Q: The target is a sigma-70 family RNA polymerase sigma factor from Odoribacter: MEEKDYALISDRELVDRLLIGDEEIVRYLFFDKCTPMFNYILHRFCPCQLDKNELINELYLYLQSDNWYKLRQFDFRSKLTTWLTVVAVRFFQKRKGVLMDYRNQSAPIKEEEKVFDFLPELISKMDVWNAIRKMNNERYRQVLVDLELKDLDPKVLAREMNVTVENLYNIRHRAVKQLIAVIREEEHYV

The starting design is a 65-residue minibinder: MSEEAEIAIEKLEDLKAAYIAEHGDDSPKSKKKISFADNAIADIKANDSQDAFDALLDFIELLDQ

Co-folded model of the target and the binder:
């Protein structure tokens, strides 16, 4: 099948064929090979979108515009699919404008600080725990419970999770970001 | 290992290598970014973590800072 043939094509040839309007290569890259990654990015930044293929097509048209101006800037320092991932993140992030209350990408919570110190004071502990229960990532829920409710030693927890203490705090930062997103989503629909 | 974990590791390694090629690895700023990627890759390899894509996307955002 032609899909197998495409998997062996070099990034330089893929780019060359995109630039001449090869619709088979467009379909392969945007709607087959990269679809799992694009769907994940869309779930994170555009969670209410029902037709993800519509947004992927918008990304394609954005890149095709102005005679593929952005694609012509690609310098092959990374794989093409990695470059497409970065472009997709930036495109979908800006298109929907996903914002957290205390600024997206804010500094990580310090190791000895509590999550409640960084939440708006109007959010009760009960509302926070209800939001934690609704999070769909079990690892994030457990990290918040273990560090905030049980006050487990972070060094012990990191060892049990087989991660570095530094990475435990990176995971906690991601968990807090998801928690805030859950809290904001509930306020929107209540 | 899951397909998602394999993809995330591949892209984390690719982005880390590109970053080092452009910025080097000897400043405090570059060491933080490289450490983030290394810790994420180690975690995904050790735990087949379900948050592999989140770590990748966070790294992409970190590179923009």

How does it sit?

A: Helix 3 lays Phe53, Leu57 and Ile60 across the target's hydrophobic Met37, Tyr40, Ile41, Val86 and Val89, while Asp54, Asp58 and Glu61 pair with target Arg44. Helix 1 rests around target Thr82, and helix 2 near target Asn167. All structures and binding effects here come from computation, not measurement.

Q: What does F53Y do?

A: By the model, this mutant is more likely to bind, and it becomes the parent sequence. Either ring rests against target Met37 and Tyr40, so these contacts don't explain the gain.

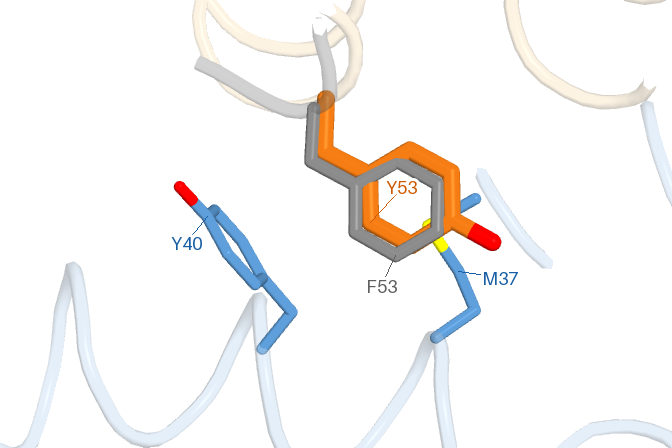
F53Y beside target Met37 and Tyr40, with the old side chain gray, the new orange and target residues blue. These views use one predicted model apiece and draw its polar contacts as dashes; some don't hold up in repeat predictions, and the text doesn't count them.

Q: And E10I+S35E+Q50R+D64E?

A: Predicted binding becomes less likely. Ile10 gives up a salt bridge to target Lys79, and Glu35 puts a negative charge beside target Glu166, where serine made a hydrogen bond. Either could outweigh the new contacts of Arg50 and Glu64.

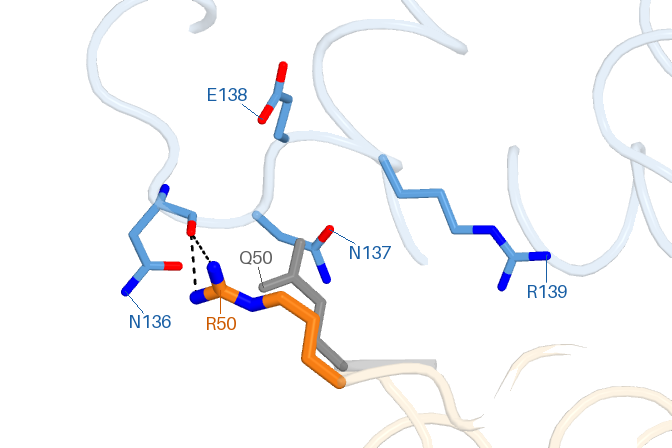
Q50R near target Asn136, Asn137, Glu138 and Arg139.

Q: How about A55S+E61D?

A: The model makes it far less likely to bind. Ser55 gains a hydrogen bond to target Arg174, but Asp61 loses glutamate's hold on target Arg44, Phe45 and Gln93. The charge is unchanged, suggesting that reach matters.

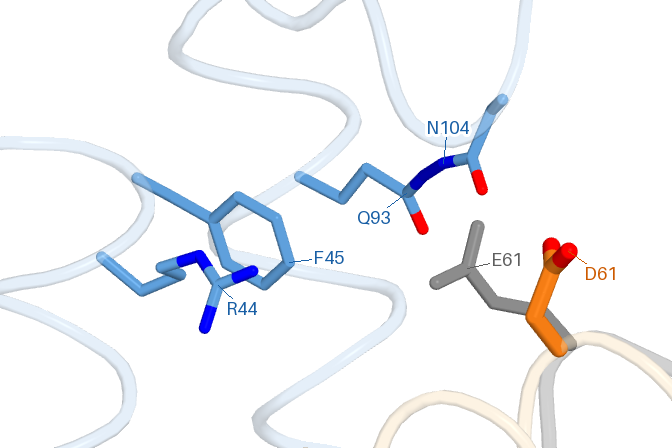
E61D with target Arg44, Phe45 and Gln93.

Q: What happens with I7V+N47E+L57F+I60T?

A: Binding is far less likely in the prediction, which finds no reliable placement. In the parent sequence, Leu57 and Ile60 sit on the hydrophobic patch. A bulky ring or polar threonine might fit poorly there, but no substitution is isolated.

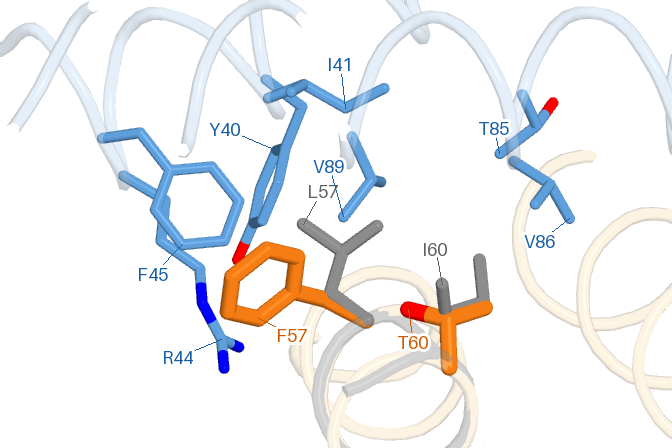
L57F+I60T laid onto the parent pose, near target Ile41, Val86 and Val89.

Q: And A40V alone?

A: The modelled chance of binding is about the same, so the parent sequence stays. Both side chains only graze target Asn167.

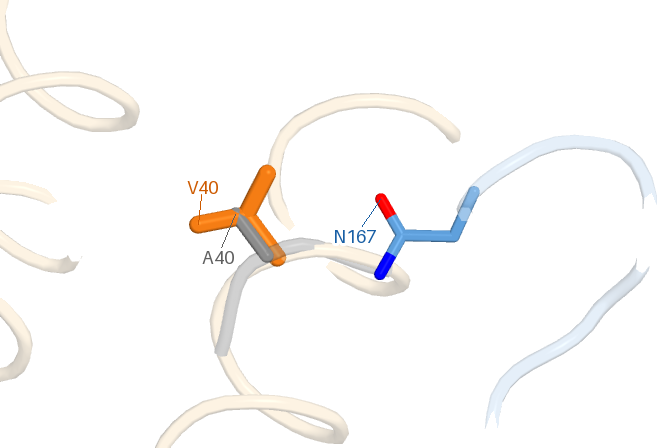
A40V beside target Asn167.

Q: What of E4Y+S35K+A46I+Q50E?

A: It is about as likely to bind, by the model, and isn't kept. Lys35 turns a hydrogen bond with target Glu166 into a salt bridge, while Ile46 and Glu50 settle against target Asn162 and Asn137, respectively. Added contacts need not improve a design.

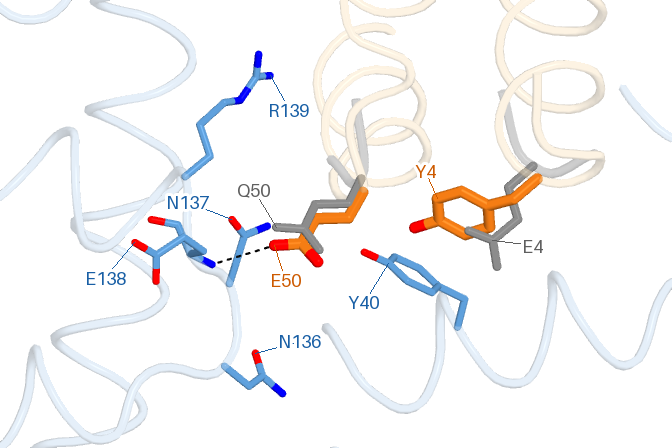
Q50E+E4Y with target Tyr40, Asn137 and Glu138.

Q: Does Q50H change anything?

A: The predicted likelihood holds level, and Gln50 stays. It only brushes target Asn137, Glu138 and Arg139, so histidine probably loses little by making no lasting contact.

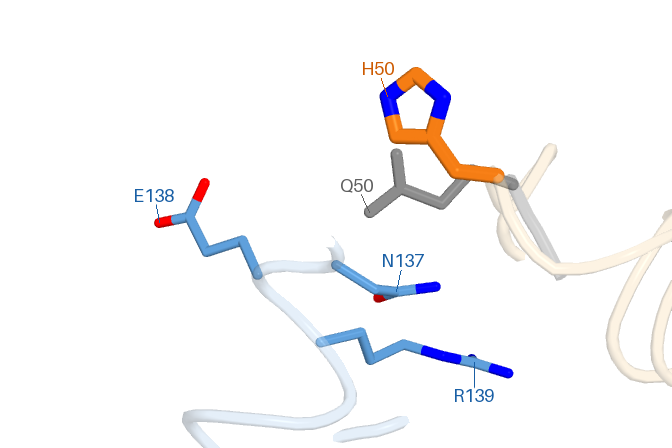
Q50H near target Asn137, Glu138 and Arg139.

Q: How does I7E+L57I fare?

A: The model finds it more likely to bind, making it the parent sequence. Ile57 keeps leucine's contacts with target Tyr40, Ile41 and Arg44 and adds Phe45 and Val89, while residue 7 still just skims target Met37. Branching nearer the backbone may suit this patch, though the substitutions aren't separated.

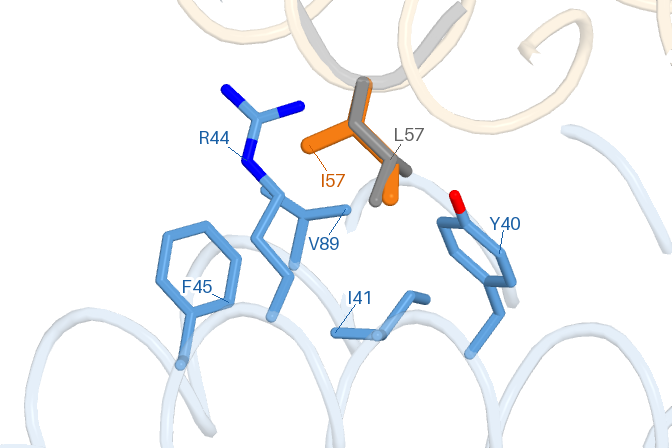
L57I among target Tyr40, Ile41, Arg44, Phe45 and Val89.

Q: And L12I+A18E+A42E+I44A?

A: Binding becomes more likely by the model, and all four carry forward. None of these positions held the target before, and now only Glu18 grazes it, at Arg77 and Ser78. The binder shifts, bringing its Glu4 and Ser49 onto target Tyr40 and losing helix 2 contacts with target Glu166 and Asn170. The benefit may therefore be indirect.

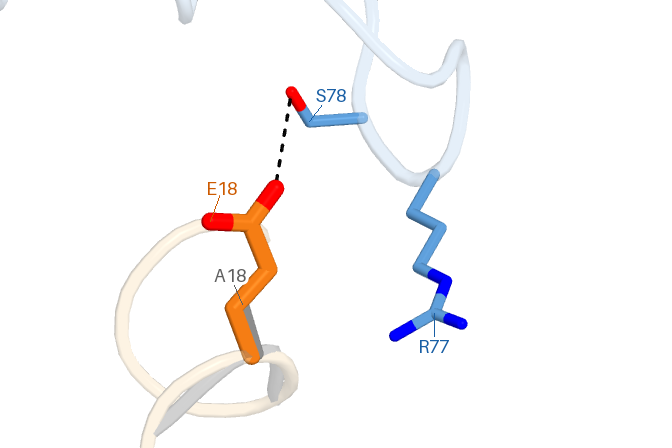
A18E near target Arg77 and Ser78, with the old binder laid onto the new pose.

Q: What about L15V+N47L?

A: This mutant is predicted far less likely to bind, with no dependable pose. Leu15 rests on target Thr82 and Val86, whereas Asn47 hardly meets target Gln178. Shortening Leu15 is a plausible cause, but N47L could also disturb the binder's loop.

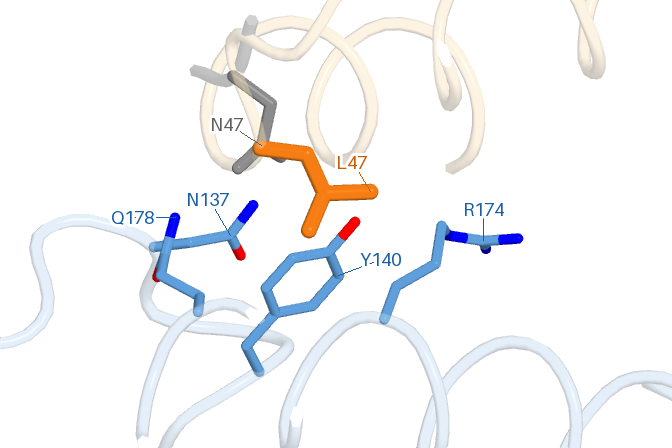
N47L laid onto the parent pose, near target Tyr140, Arg174 and Gln178.

Q: What does D58W do?

A: It lowers the computed likelihood of binding. Salt bridges to target Arg44 and Arg174 give way to packing against target Trp129 and Leu149 in a shifted pose. The new hydrophobic contacts apparently don't repay the lost charge pairs.

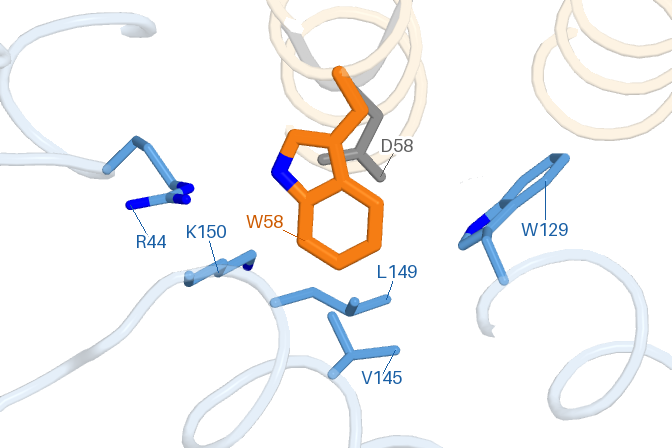
D58W with target Arg44, Trp129 and Leu149, the old binder laid onto the new pose.

Q: And Q50P+D58N?

A: By the model, binding is far less likely. In the parent sequence, Gln50 now hydrogen-bonds to target Tyr40's backbone and touches target His43; proline loses both interactions. Neutral Asn58 trades its salt bridges for a hydrogen bond to target Arg44, and the pose moves. Alongside D58W, this suggests the charge matters, though proline may contribute.

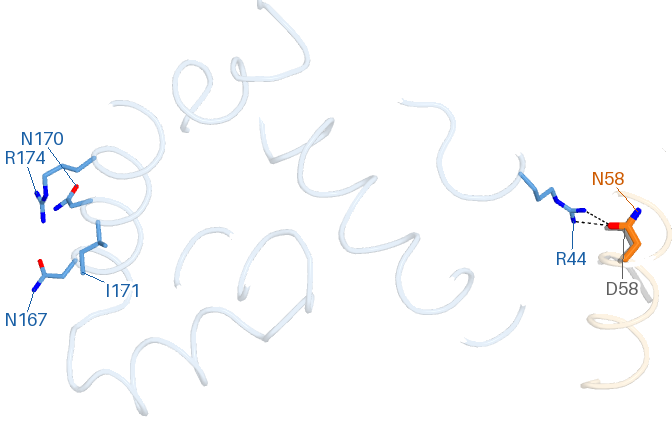
D58N near target Arg44 and Arg174.

Q: How does S35H+A46Y+N47V+Y53V come out?

A: Far less likely to bind, according to the model, which cannot place it with confidence. Val53 removes the ring lying on target Met37 and Tyr40. The other positions had little or no target contact, making that loss a reasonable but unproven suspect.

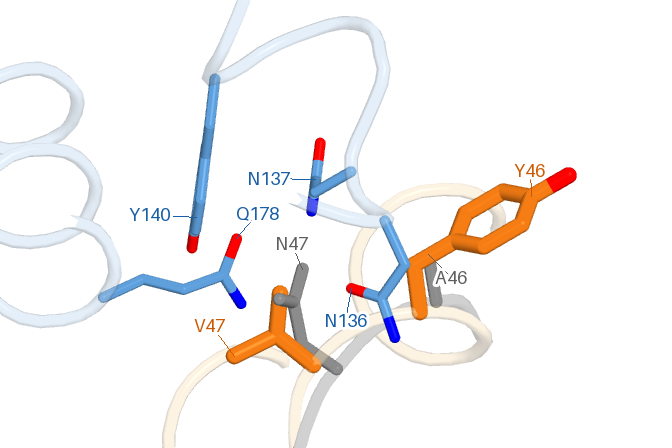
N47V+A46Y laid onto the parent pose, near target Asn137, Tyr140 and Gln178.

Q: What about I57S?

A: The predicted chance of binding falls. Serine still meets target Arg44 and Val89 but loses Ile41 and Phe45, presumably being too small and polar to fill the patch.

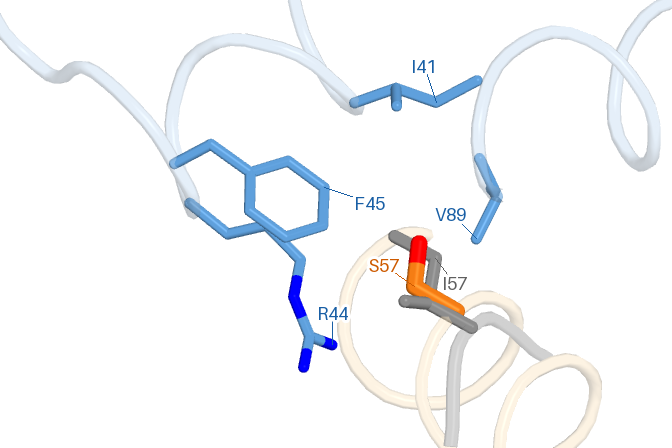
I57S among target Ile41, Arg44, Phe45 and Val89.

Q: And E18T?

A: The model sees essentially no change in the likelihood of binding, so Glu18 remains. Either residue only skims target Arg77 and Ser78, and a new salt bridge from binder Glu22 to that arginine brings no evident advantage.

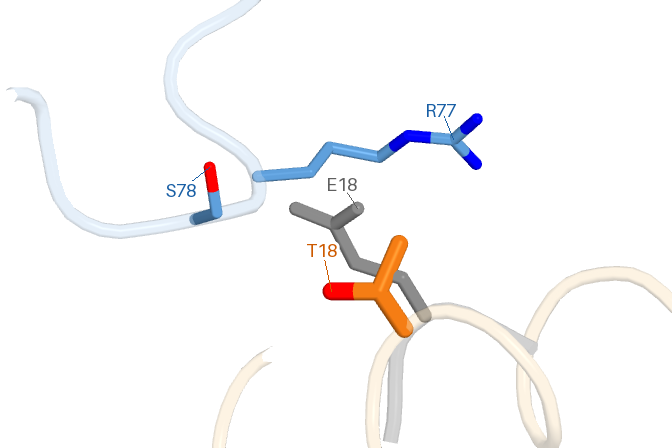
E18T beside target Arg77 and Ser78.

Q: What comes of A21L+A46L+S49P+Y53F?

A: It is predicted about equally likely to bind and isn't adopted. Neither leucine engages the target, Pro49 keeps serine's contact with target Tyr40, and Phe53 packs as tyrosine does. The hydroxyl seems dispensable in this setting.

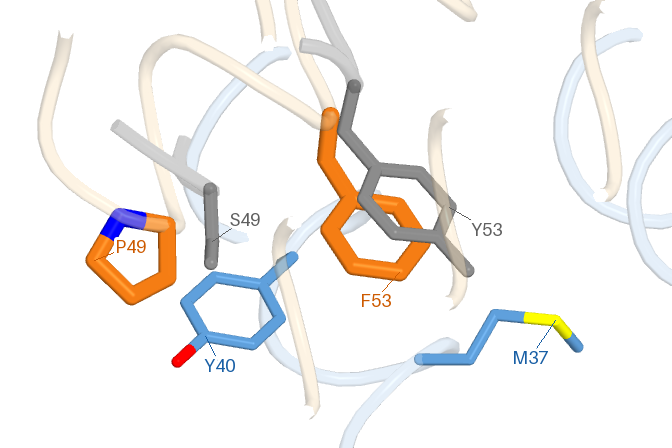
Y53F+S49P beside target Met37 and Tyr40.

Q: And L56H?

A: Binding becomes far less likely, by the model. Leu56 only lightly touches target Thr85, and histidine makes no stable contact, which hardly explains so large a drop. Binder Lys11 and Leu15 lose contacts with target Thr85 and Thr82, respectively, so Leu56 may help position helix 1.

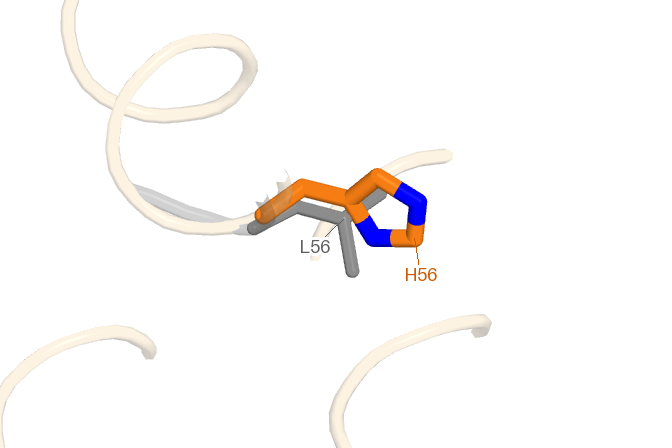
L56H, with the old binder laid onto the new pose and no target residue near enough to draw.

Q: Which design is best overall?

A: The one carrying I7E+L12I+A18E+A42E+I44A+F53Y+L57I: MSEEAEEAIEKIEDLKAEYIAEHGDDSPKSKKKISFADNAIEDAKANDSQDAYDALIDFIELLDQ

By the model, it is far more likely to bind than the starting design, and its interface is confidently predicted.

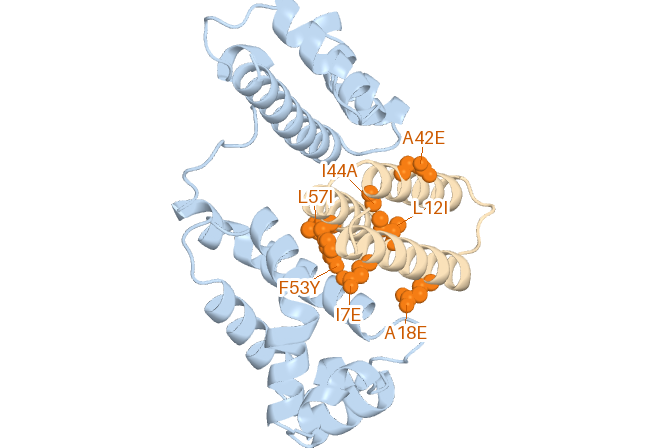
The final complex, target pale blue and binder pale orange, with side chains changed from the start as orange spheres.

Q: What does this target want from a binder?

A: The predictions favor a hydrophobic helix 3 face edged with acids. That means an aromatic ring at 53 against target Met37 and Tyr40, and isoleucines at 57 and 60 over target Ile41, Phe45, Val86 and Val89. Binder Asp54, Asp58 and the longer Glu61 surround target Arg44, while Asp43, Asp51 and Asp64 pair with target Arg139, Lys177 and Arg90, respectively. On helix 1, Lys11, Asp14 and Leu15 hold the area around target Thr82.

The predictions disfavor removing the charge at 58 or putting polar residues at 56 or 57. Shortening 15 or 61 and losing the ring at 53 also look risky, though that evidence comes only from combined substitutions.